Student: How does the starting nanobody sit on its target, a bacterial DUF4065 domain-containing protein?

Target: MIISTTITQSLFYILKNTGTCDKLKLIKLLYLADKYHLIRYGRTILNDDYYAMEYGPVGTTVKDILSFDYPTNISKNEFEYLNKLIEKTGTYDYRAKNVDISLDMLSETDIEALDFIIKTFGDKESFELSEYTHKYPEWAQYEDLLKNGVTKRIHLRTEEFLSVLGDDDPIKMPDEHIDESRKILKSNTSYA

Starting binder: QVQLVESGGGSAQPGGSLRLSCAVSGSGFIIDSMGWFRQAPGKQRELVARIKRAGGTINYADSVKGRFTISRDNGWNTVYLQSNSLKPEDSAVYYCNVKAINFDTLEGENYWGQGTQVTVSS

Predicted structure:
Amino acid sequence: MIISTTITQSLFYILKNTGTCDKLKLIKLLYLADKYHLIRYGRTILNDDYYAMEYGPVGTTVKDILSFDYPTNISKNEFEYLNKLIEKTGTYDYRAKNVDISLDMLSETDIEALDFIIKTFGDKESFELSEYTHKYPEWAQYEDLLKNGVTKRIHLRTEEFLSVLGDDDPIKMPDEHIDESRKILKSNTSYA
Amino acid sequence: QVQLVESGGGSAQPGGSLRLSCAVSGSGFIIDSMGWFRQAPGKQRELVARIKRAGGTINYADSVKGRFTISRDNGWNTVYLQSNSLKPEDSAVYYCNVKAINFDTLEGENYWGQGTQVTVSS
């Protein structure tokens, strides 16, 4: 419930600032926001469960929320809150409803991450974003398995998002900063 | 479901031209790419040309560069292959291919046409 509220508010914030987005685009923007926040602050925004898939990393709770599938994928309360803030405008498109709500689940650093991702990636189309996410080592290590059809999905551990990034990458941080974020992540992680 | 309907195959003389078309219909998916593959008797299926949604990237097999042109309509409902300067080695069954992402699963799926014969007399 708390995770789904945070996801719904994050989706609302993105849609309010970018306009209509399809499902693939929203999933990639939220993955990038989580990666940004993890690298800088040692935690994700969403605390989602991620899989590498052929079209890039997928947060499974974000995917379930975007299904709008009550009662199969989400609870009544989750659906009602989702429906209050977001509407489907086509088979796979979404927009923010014109409502005034509190973003009380999103910290200042969560908003920083979302703002950065909206500014940097918000005008890219969904397949461009998918291809962009293929650059990151957490996905790229599995490219052959995913593209040749050996498997449809591979679980991603959150610490894998703390990859070494190229000098050009807009979300990069110095190695010592990433090491500090790794320590913060480990101190907060429960045994799986 | 995605459905593909191919047309435009047939016979040509060396140096001739053919235009292949593939109409794409269905719902519940987003098209990633459209393209053409071919398979001659006793050979493996090979890529001829592909147009990707990301970046609008077009790829051709080396054997057809400068002779074949792939195109599509603005709505991603039809892909074309304009095949010029045909050679006997272009003789094959040509298959339309569509790669699409399933809306519900986010999995990639490949769809294939029935194939259309192209025969260039030797």
């Amino acid at each position: 419930m708390i995770i789904s509220t945070t996801i719904t508010q994050s989706l609302f914030y993105i849609l309010k600032n970018t306009g209509t987005c399809d499902k693939l685009k929203l999933i990639k923007l939220l993955y990038l926001a989580d990666k940004y926040h993890l690298i800088r602050y040692g935690r994700t925004i969403l605390n989602d469960d991620y899989y590498a898939m052929e079209y890039g990393p997928v947060g499974t709770t974000v995917k379930d929320i975007l299904s709008f599938d009550y009662p199969t994928n989400i609870s009544k309360n989750e659906f009602e809150y989702l429906n209050k803030l977001i509407e489907k405008t086509g088979t796979y498109d979404y927009r923010a409803k014109n409502v005034d709500i509190s973003l009380d689940m999103l910290s200042e650093t969560d908003i920083e991450a979302l703002d950065f991702i909206i500014k940097t990636f918000g005008d890219k189309e969904s397949f461009e974003l998918s291809e962009y996410t293929h650059k990151y080592p957490e996905w790229a290590q599995y490219e052959d398995l995913l593209k040749n059809g050996v498997t449809k999905r591979i679980h991603l551990r959150t610490e894998e998002f703390l990859s070494v990034l190229g000098d050009d990458d807009p979300i990069k941080m110095p190695d010592e900063h990433i090491d500090e974020s790794r320590k913060i992540l480990k101190s907060n992680t429960s045994y799986a | 479901q995605v459905q593909l309907v191919e047309s435009g195959g047939g016979s040509a003389q060396p140096g001739g031209s053919l235009r292949l078309s593939c109409a794409v219909s269905g719902s519940g998916f987003i098209i990633d790419s459209m393209g053409w593959f071919r398979q001659a008797p006793g050979k493996q299926r090979e890529l001829v040309a592909r147009i990707k949604r990301a970046g609008g990237t077009i790829n051709y097999a080396d054997s057809v560069k400068g002779r074949f042109t792939i195109s599509r309509d603005n709505g991603w409902n039809t892909v074309y292959l304009q095949s010029n300067s045909l050679k006997p080695e272009d003789s094959a069954v040509y298959y339309c291919n569509v790669k699409a992402i399933n809306f519900d699963t986010l999995e990639g799926e490949n769809y294939w046409g029935q194939g259309t014969q192209v025969t260039v007399s030797s």

Tutor: The structures and binding outcomes here are all computed, not measured. Numbering is sequential along each chain, without an antibody scheme.

Binder I30 and D32 in CDR1, R53 and A54 in CDR2, and I101 in CDR3 surround target F127. D32 also hydrogen-bonds to target Y55, while binder K52 and K99 form salt bridges with target E131 and E54, respectively. Further along CDR3, F103 meets target K23 and Y92, L106 rests against target I27, V58 and K63, and E107 touches target K152.

Student: Weaker or stronger: the binder with R to M at position 53?

Tutor: Neither, by prediction. This CDR2 arginine lies against target E125 and F127, while methionine finds no lasting partner, so those contacts seem dispensable. The starting design stays.

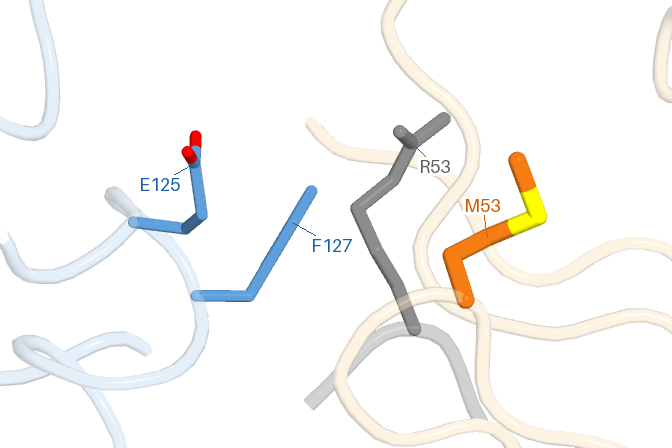
R to M at position 53, with the old side chain gray, the new one orange, and target E125 and F127 blue. In every panel, a dashed line is a polar contact in that particular model; the discussion ignores those that don't recur across predictions.

Student: Can you tell me whether T to D at position 105, with G to K at position 108, improves or worsens binding?

Tutor: It worsens predicted binding greatly. Originally, these CDR3 residues only graze the target, T105 at M53 and K63, and G108 at E54 and Y55. The candidate has no reliable pose, so contacts cannot explain the drop or assign blame.

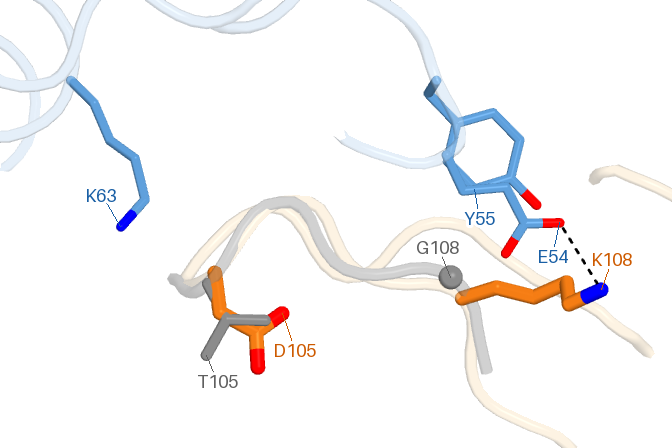
T to D at position 105 and G to K at position 108, with target E54, Y55 and K63.

Student: Is G to S at position 108 predicted to strengthen or weaken binding?

Tutor: Predicted to weaken it. Serine hydrogen-bonds to target E54 and touches Y55, but binder I101 loses target L24 and binder L106 loses target I27. A side chain here may shift CDR3 off its hydrophobic contacts.

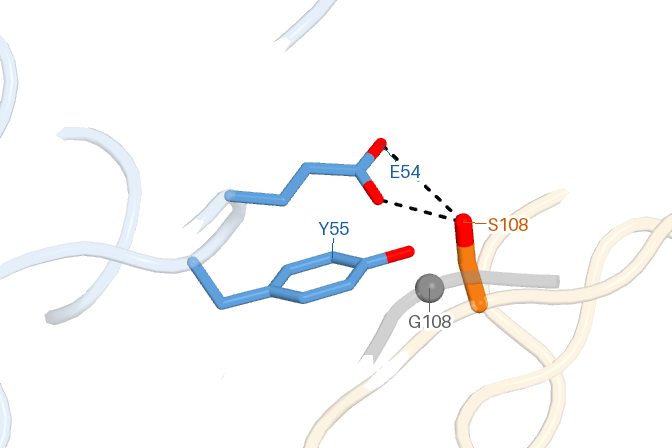
G to S at position 108, with target E54 and Y55.

Student: Is binding enhanced by A to F at position 54 with G to H at position 108?

Tutor: No, predicted binding is diminished. Rings replace a small alanine against target F127 and a glycine beside target E54 and Y55. Crowding is plausible, but the pose is too uncertain to implicate either change.

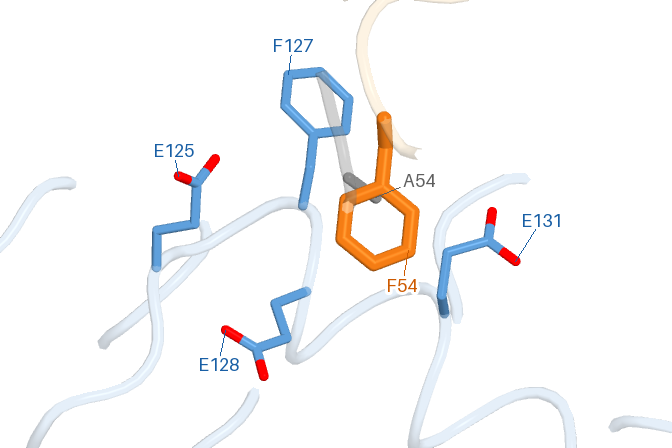
A to F at position 54, with target E125, F127, E128 and E131.

Student: Weaker or stronger: the binder with D to Y at position 32?

Tutor: Weaker, as modelled. Tyrosine gains a hydrogen bond to target E131 and still touches Y55, but gives up aspartate's hydrogen bond to Y55 and its contact with F127. Binder I101 also loses target L24.

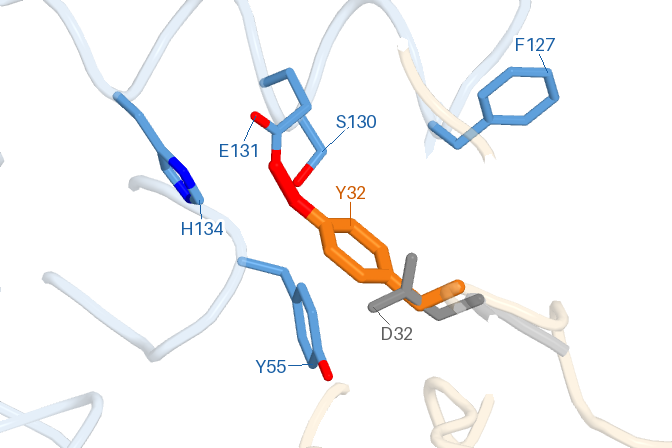
D to Y at position 32, with target Y55, F127 and E131.

Student: Does R to I at position 53 improve or worsen binding?

Tutor: Neither; the prediction looks neutral. Like methionine, isoleucine lets go of target E125 and F127 at no apparent cost. The starting design remains the best design so far.

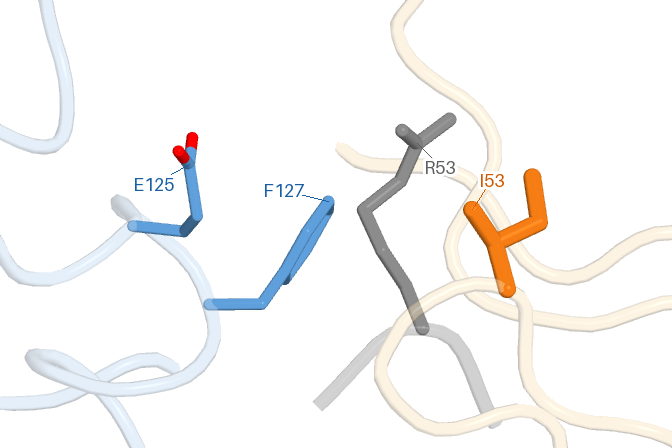
R to I at position 53, with target E125 and F127.

Student: Is I to F at position 30, with I to M at position 101, predicted to strengthen or weaken binding?

Tutor: Predicted to strengthen it. Binder F30 keeps target F127 and also reaches D22 and Y92. Binder M101 retains target L24, Y55 and F127, though binder L106 loses target I27. The wider reach of F30 may help, but neither change is isolated. Both carry forward.

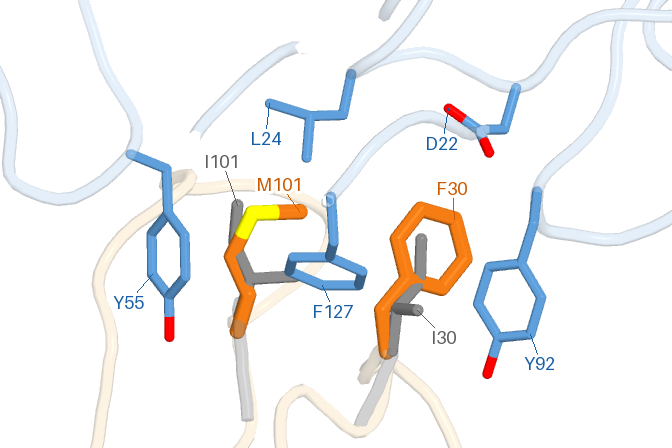
I to F at position 30 and I to M at position 101, with target D22, L24, Y55, Y92 and F127.

Student: Is binding enhanced by E to H at position 107?

Tutor: No, predicted binding is essentially unaltered. Either side chain lies against target K152. Backbone hydrogen bonds form from binder D104 to target K63 and binder G108 to target E54, perhaps offsetting those lost from binder G28 and F29 to target Y92. E107 stays.

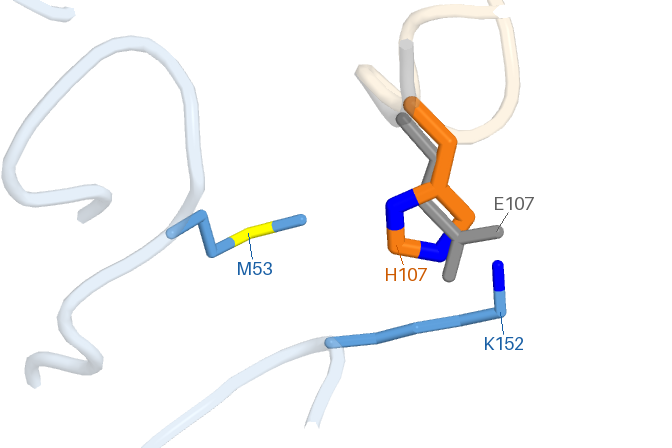
E to H at position 107, with target M53 and K152.

Student: Weaker or stronger: the binder with D to G at position 104?

Tutor: Weaker, by prediction. This CDR3 aspartate only brushes target K23 and K63, whereas glycine makes backbone hydrogen bonds to target K23 and Y92. Its neighbours gain contacts too, but binder G28 and F29 lose their bonds to target Y92, and binder K52 loses its salt bridge. Those distant losses may outweigh the local gains.

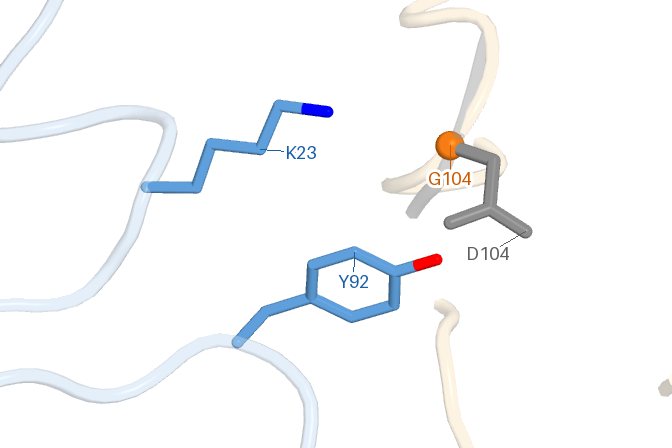
D to G at position 104, with target K23 and Y92.

Student: Can you tell me whether F to Y at position 30, with L to F at position 106, improves or worsens binding?

Tutor: It worsens predicted binding. Binder Y30 keeps target F127 but trades D22 and Y92 for a hydrogen bond to E125. Binder F106 leaves target V58 and spreads over K23, L24, I27, M53 and K63. The CDR1 backbone bonds to target Y92 disappear, suggesting a shifted fit.

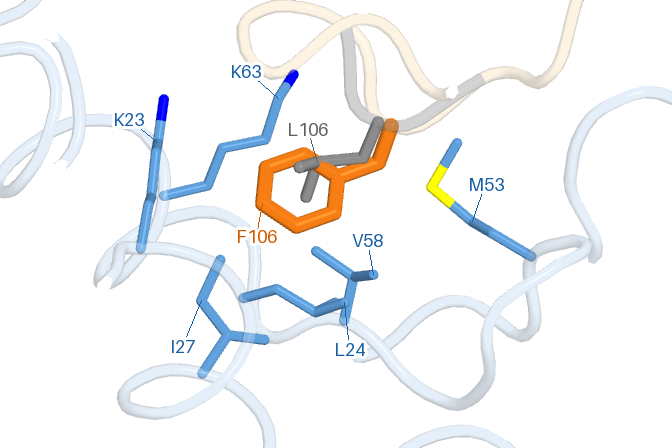
L to F at position 106, with target K23, L24, I27, M53, V58 and K63.

Student: Is F to Y at position 30 alone predicted to strengthen or weaken binding?

Tutor: Neither; predicted binding stays about the same. Tyrosine keeps target D22, Y92 and F127, adding a hydrogen bond to the Y92 backbone without evident benefit. That implicates binder F106, alone or in combination, in the previous drop. F30 stays.

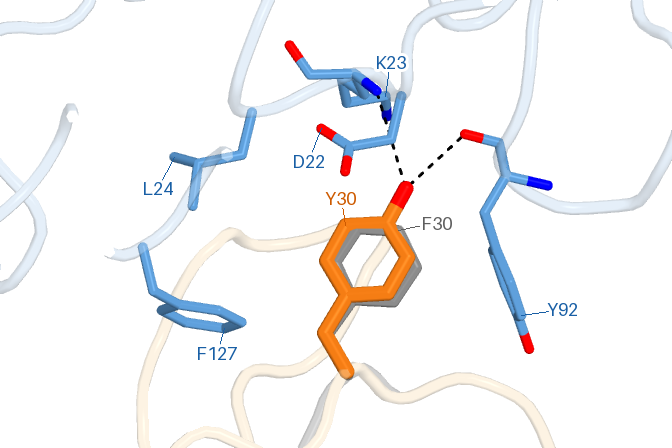
F to Y at position 30, with target D22, Y92 and F127.

Student: Is binding enhanced by F to M at position 30?

Tutor: Yes, predicted binding is enhanced. Methionine holds target D22 and F127 but drops Y92. Contacts alone do not explain the gain, though a flexible hydrophobic chain may fit more comfortably than a ring. This becomes the best design so far.

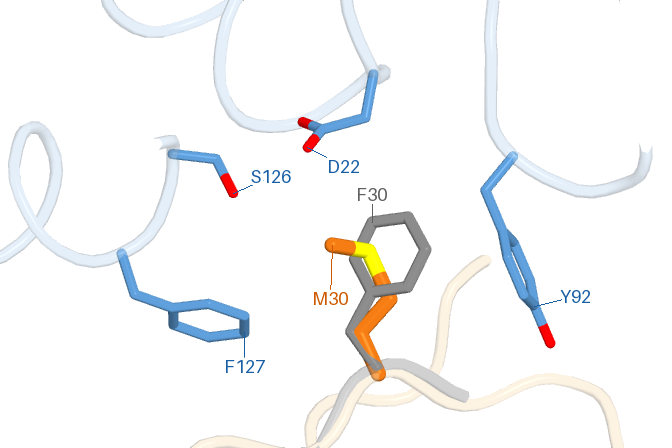
F to M at position 30, with target D22, Y92 and F127.

Student: Weaker or stronger: this new binder with D to Y at position 32?

Tutor: Weaker again, as modelled. Tyrosine keeps target F127 this time, but still exchanges the hydrogen bond to Y55 for one to E131. Binder L106 gains target M53, while binder M30 loses target D22. The repeated exchange suggests that aspartate's bond, or its compact size, matters.

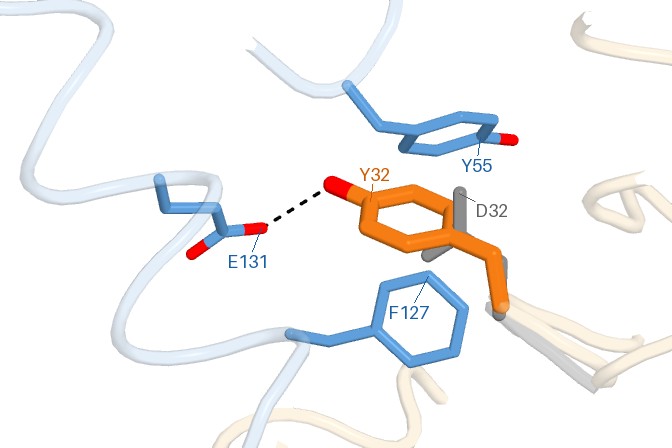
D to Y at position 32, with target Y55, F127 and E131.

Student: Does I to L at position 31, with G to Y at position 108, improve or worsen binding?

Tutor: It worsens predicted binding. Either residue at 31 in CDR1 merely skims target F127. Binder Y108 settles against target E54 and Y55, and binder L106 gains target K23, but binder M30 loses target D22. Replacing glycine is the likelier culprit, given the serine result, though this pair cannot prove it.

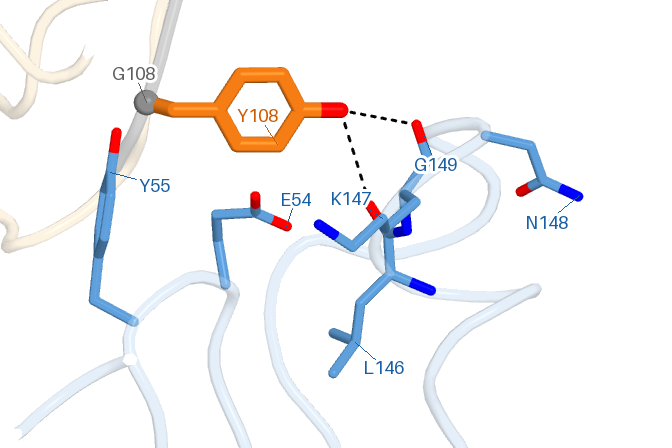
G to Y at position 108, with target E54 and Y55.

Student: Is R to P at position 53 predicted to strengthen or weaken binding?

Tutor: Predicted to weaken it. Proline loses target F127 and hardly reaches E125, while binder A54 loses a contact with target E131. Since methionine and isoleucine are tolerated in the starting design, proline's backbone constraint may be distorting CDR2.

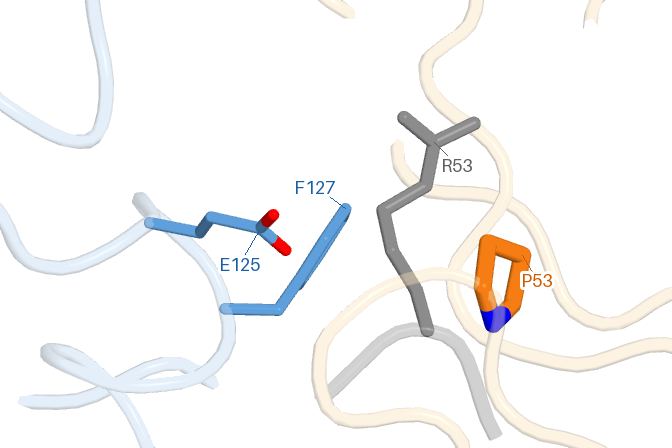
R to P at position 53, with target E125 and F127.

Student: Is binding enhanced by M to L at position 30 with G to N at position 56?

Tutor: No, it is essentially unaltered in the prediction. Leucine keeps target F127 but loses D22, which binder F103 picks up, and the CDR1 backbone bonds to target Y92 go. Position 56 in CDR2 makes no lasting contact either way. Neither change is kept.

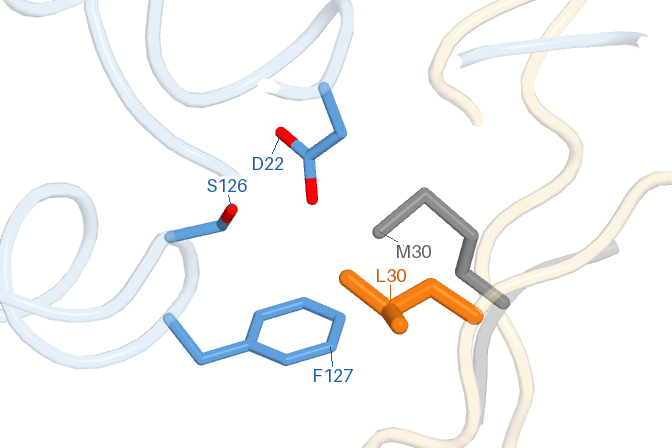
M to L at position 30, with target D22, S126 and F127.

Student: Weaker or stronger: the binder with E to D at position 107?

Tutor: Neither, by prediction. Glutamate now both rests against target K152 and forms a salt bridge with it. The shorter aspartate bridges to target K152 and R153 but loses the packing, apparently an even trade. E107 stays.

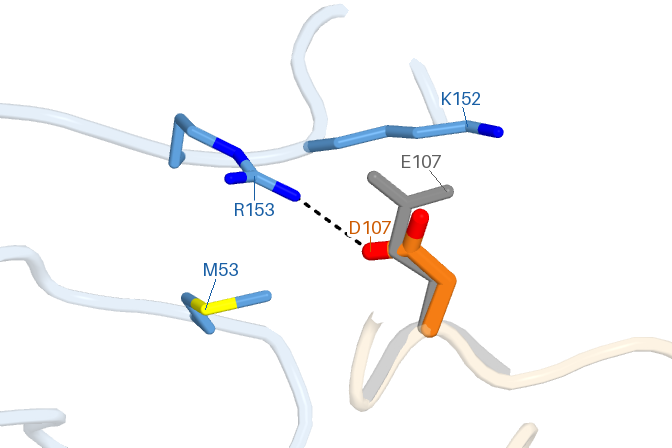
E to D at position 107, with target K152 and R153.

Student: Can you tell me whether F to V at position 103 improves or worsens binding?

Tutor: It improves predicted binding, so it is kept. Valine no longer packs against target K23, but retains the backbone hydrogen bond to it and the contact with Y92. Binder M30 gains target Y92 and binder L106 regains target I27, although the CDR1 backbone bonds to Y92 go. The smaller side chain may let nearby hydrophobic residues settle closer.

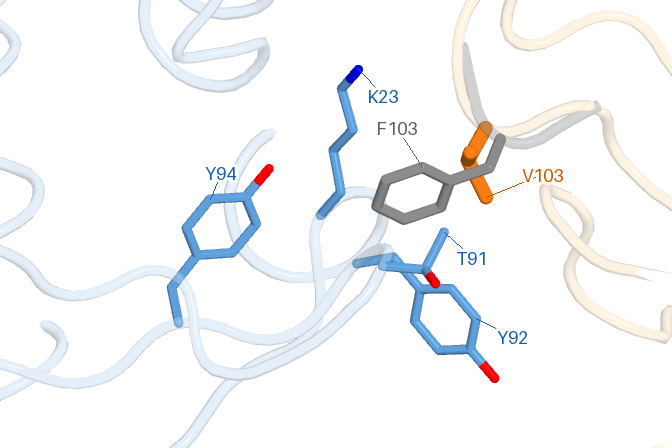
F to V at position 103, with target K23, T91, Y92 and Y94.

Student: Which design comes out best overall?

Tutor: The one with I to M at position 30, I to M at position 101 and F to V at position 103. Its predicted binding is far better than the start's, and its interface is confidently modelled.

Final binder: QVQLVESGGGSAQPGGSLRLSCAVSGSGFMIDSMGWFRQAPGKQRELVARIKRAGGTINYADSVKGRFTISRDNGWNTVYLQSNSLKPEDSAVYYCNVKAMNVDTLEGENYWGQGTQVTVSS

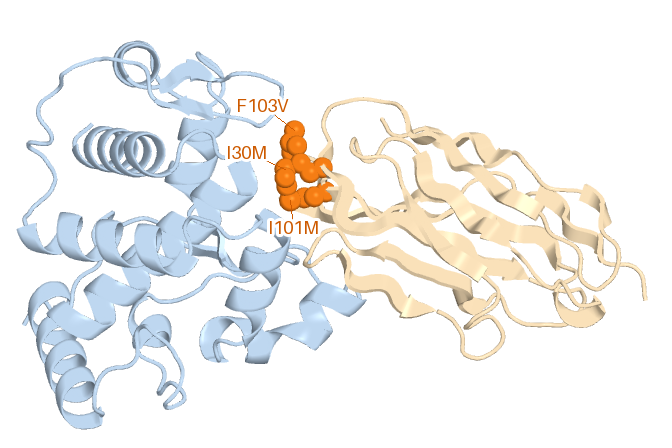
The final complex, with the target pale blue, the binder pale orange, and side chains that differ from the start as orange spheres.

Student: What does this target want from a binder?

Tutor: The predictions favor flexible hydrophobic side chains around target L24 and F127: methionine at binder position 30, where leucine also seems tolerated, and at 101, though its separate contribution is unknown. They favor compact valine at 103 against target Y92, and probably leucine over phenylalanine at 106 against target I27, V58 and K63.

The favored polar contacts are binder D32's hydrogen bond to target Y55 and G108's backbone bond to target E54. The salt bridges from binder K52 and K99 persist in the final design, though no candidate changes those residues. Binder positions 53 and 107 tolerate some variety.

The predictions argue against tyrosine at 32, proline at 53, glycine at 104 and replacing the glycine at 108. They also caution against trusting a new contact until you check what the rest of the interface loses.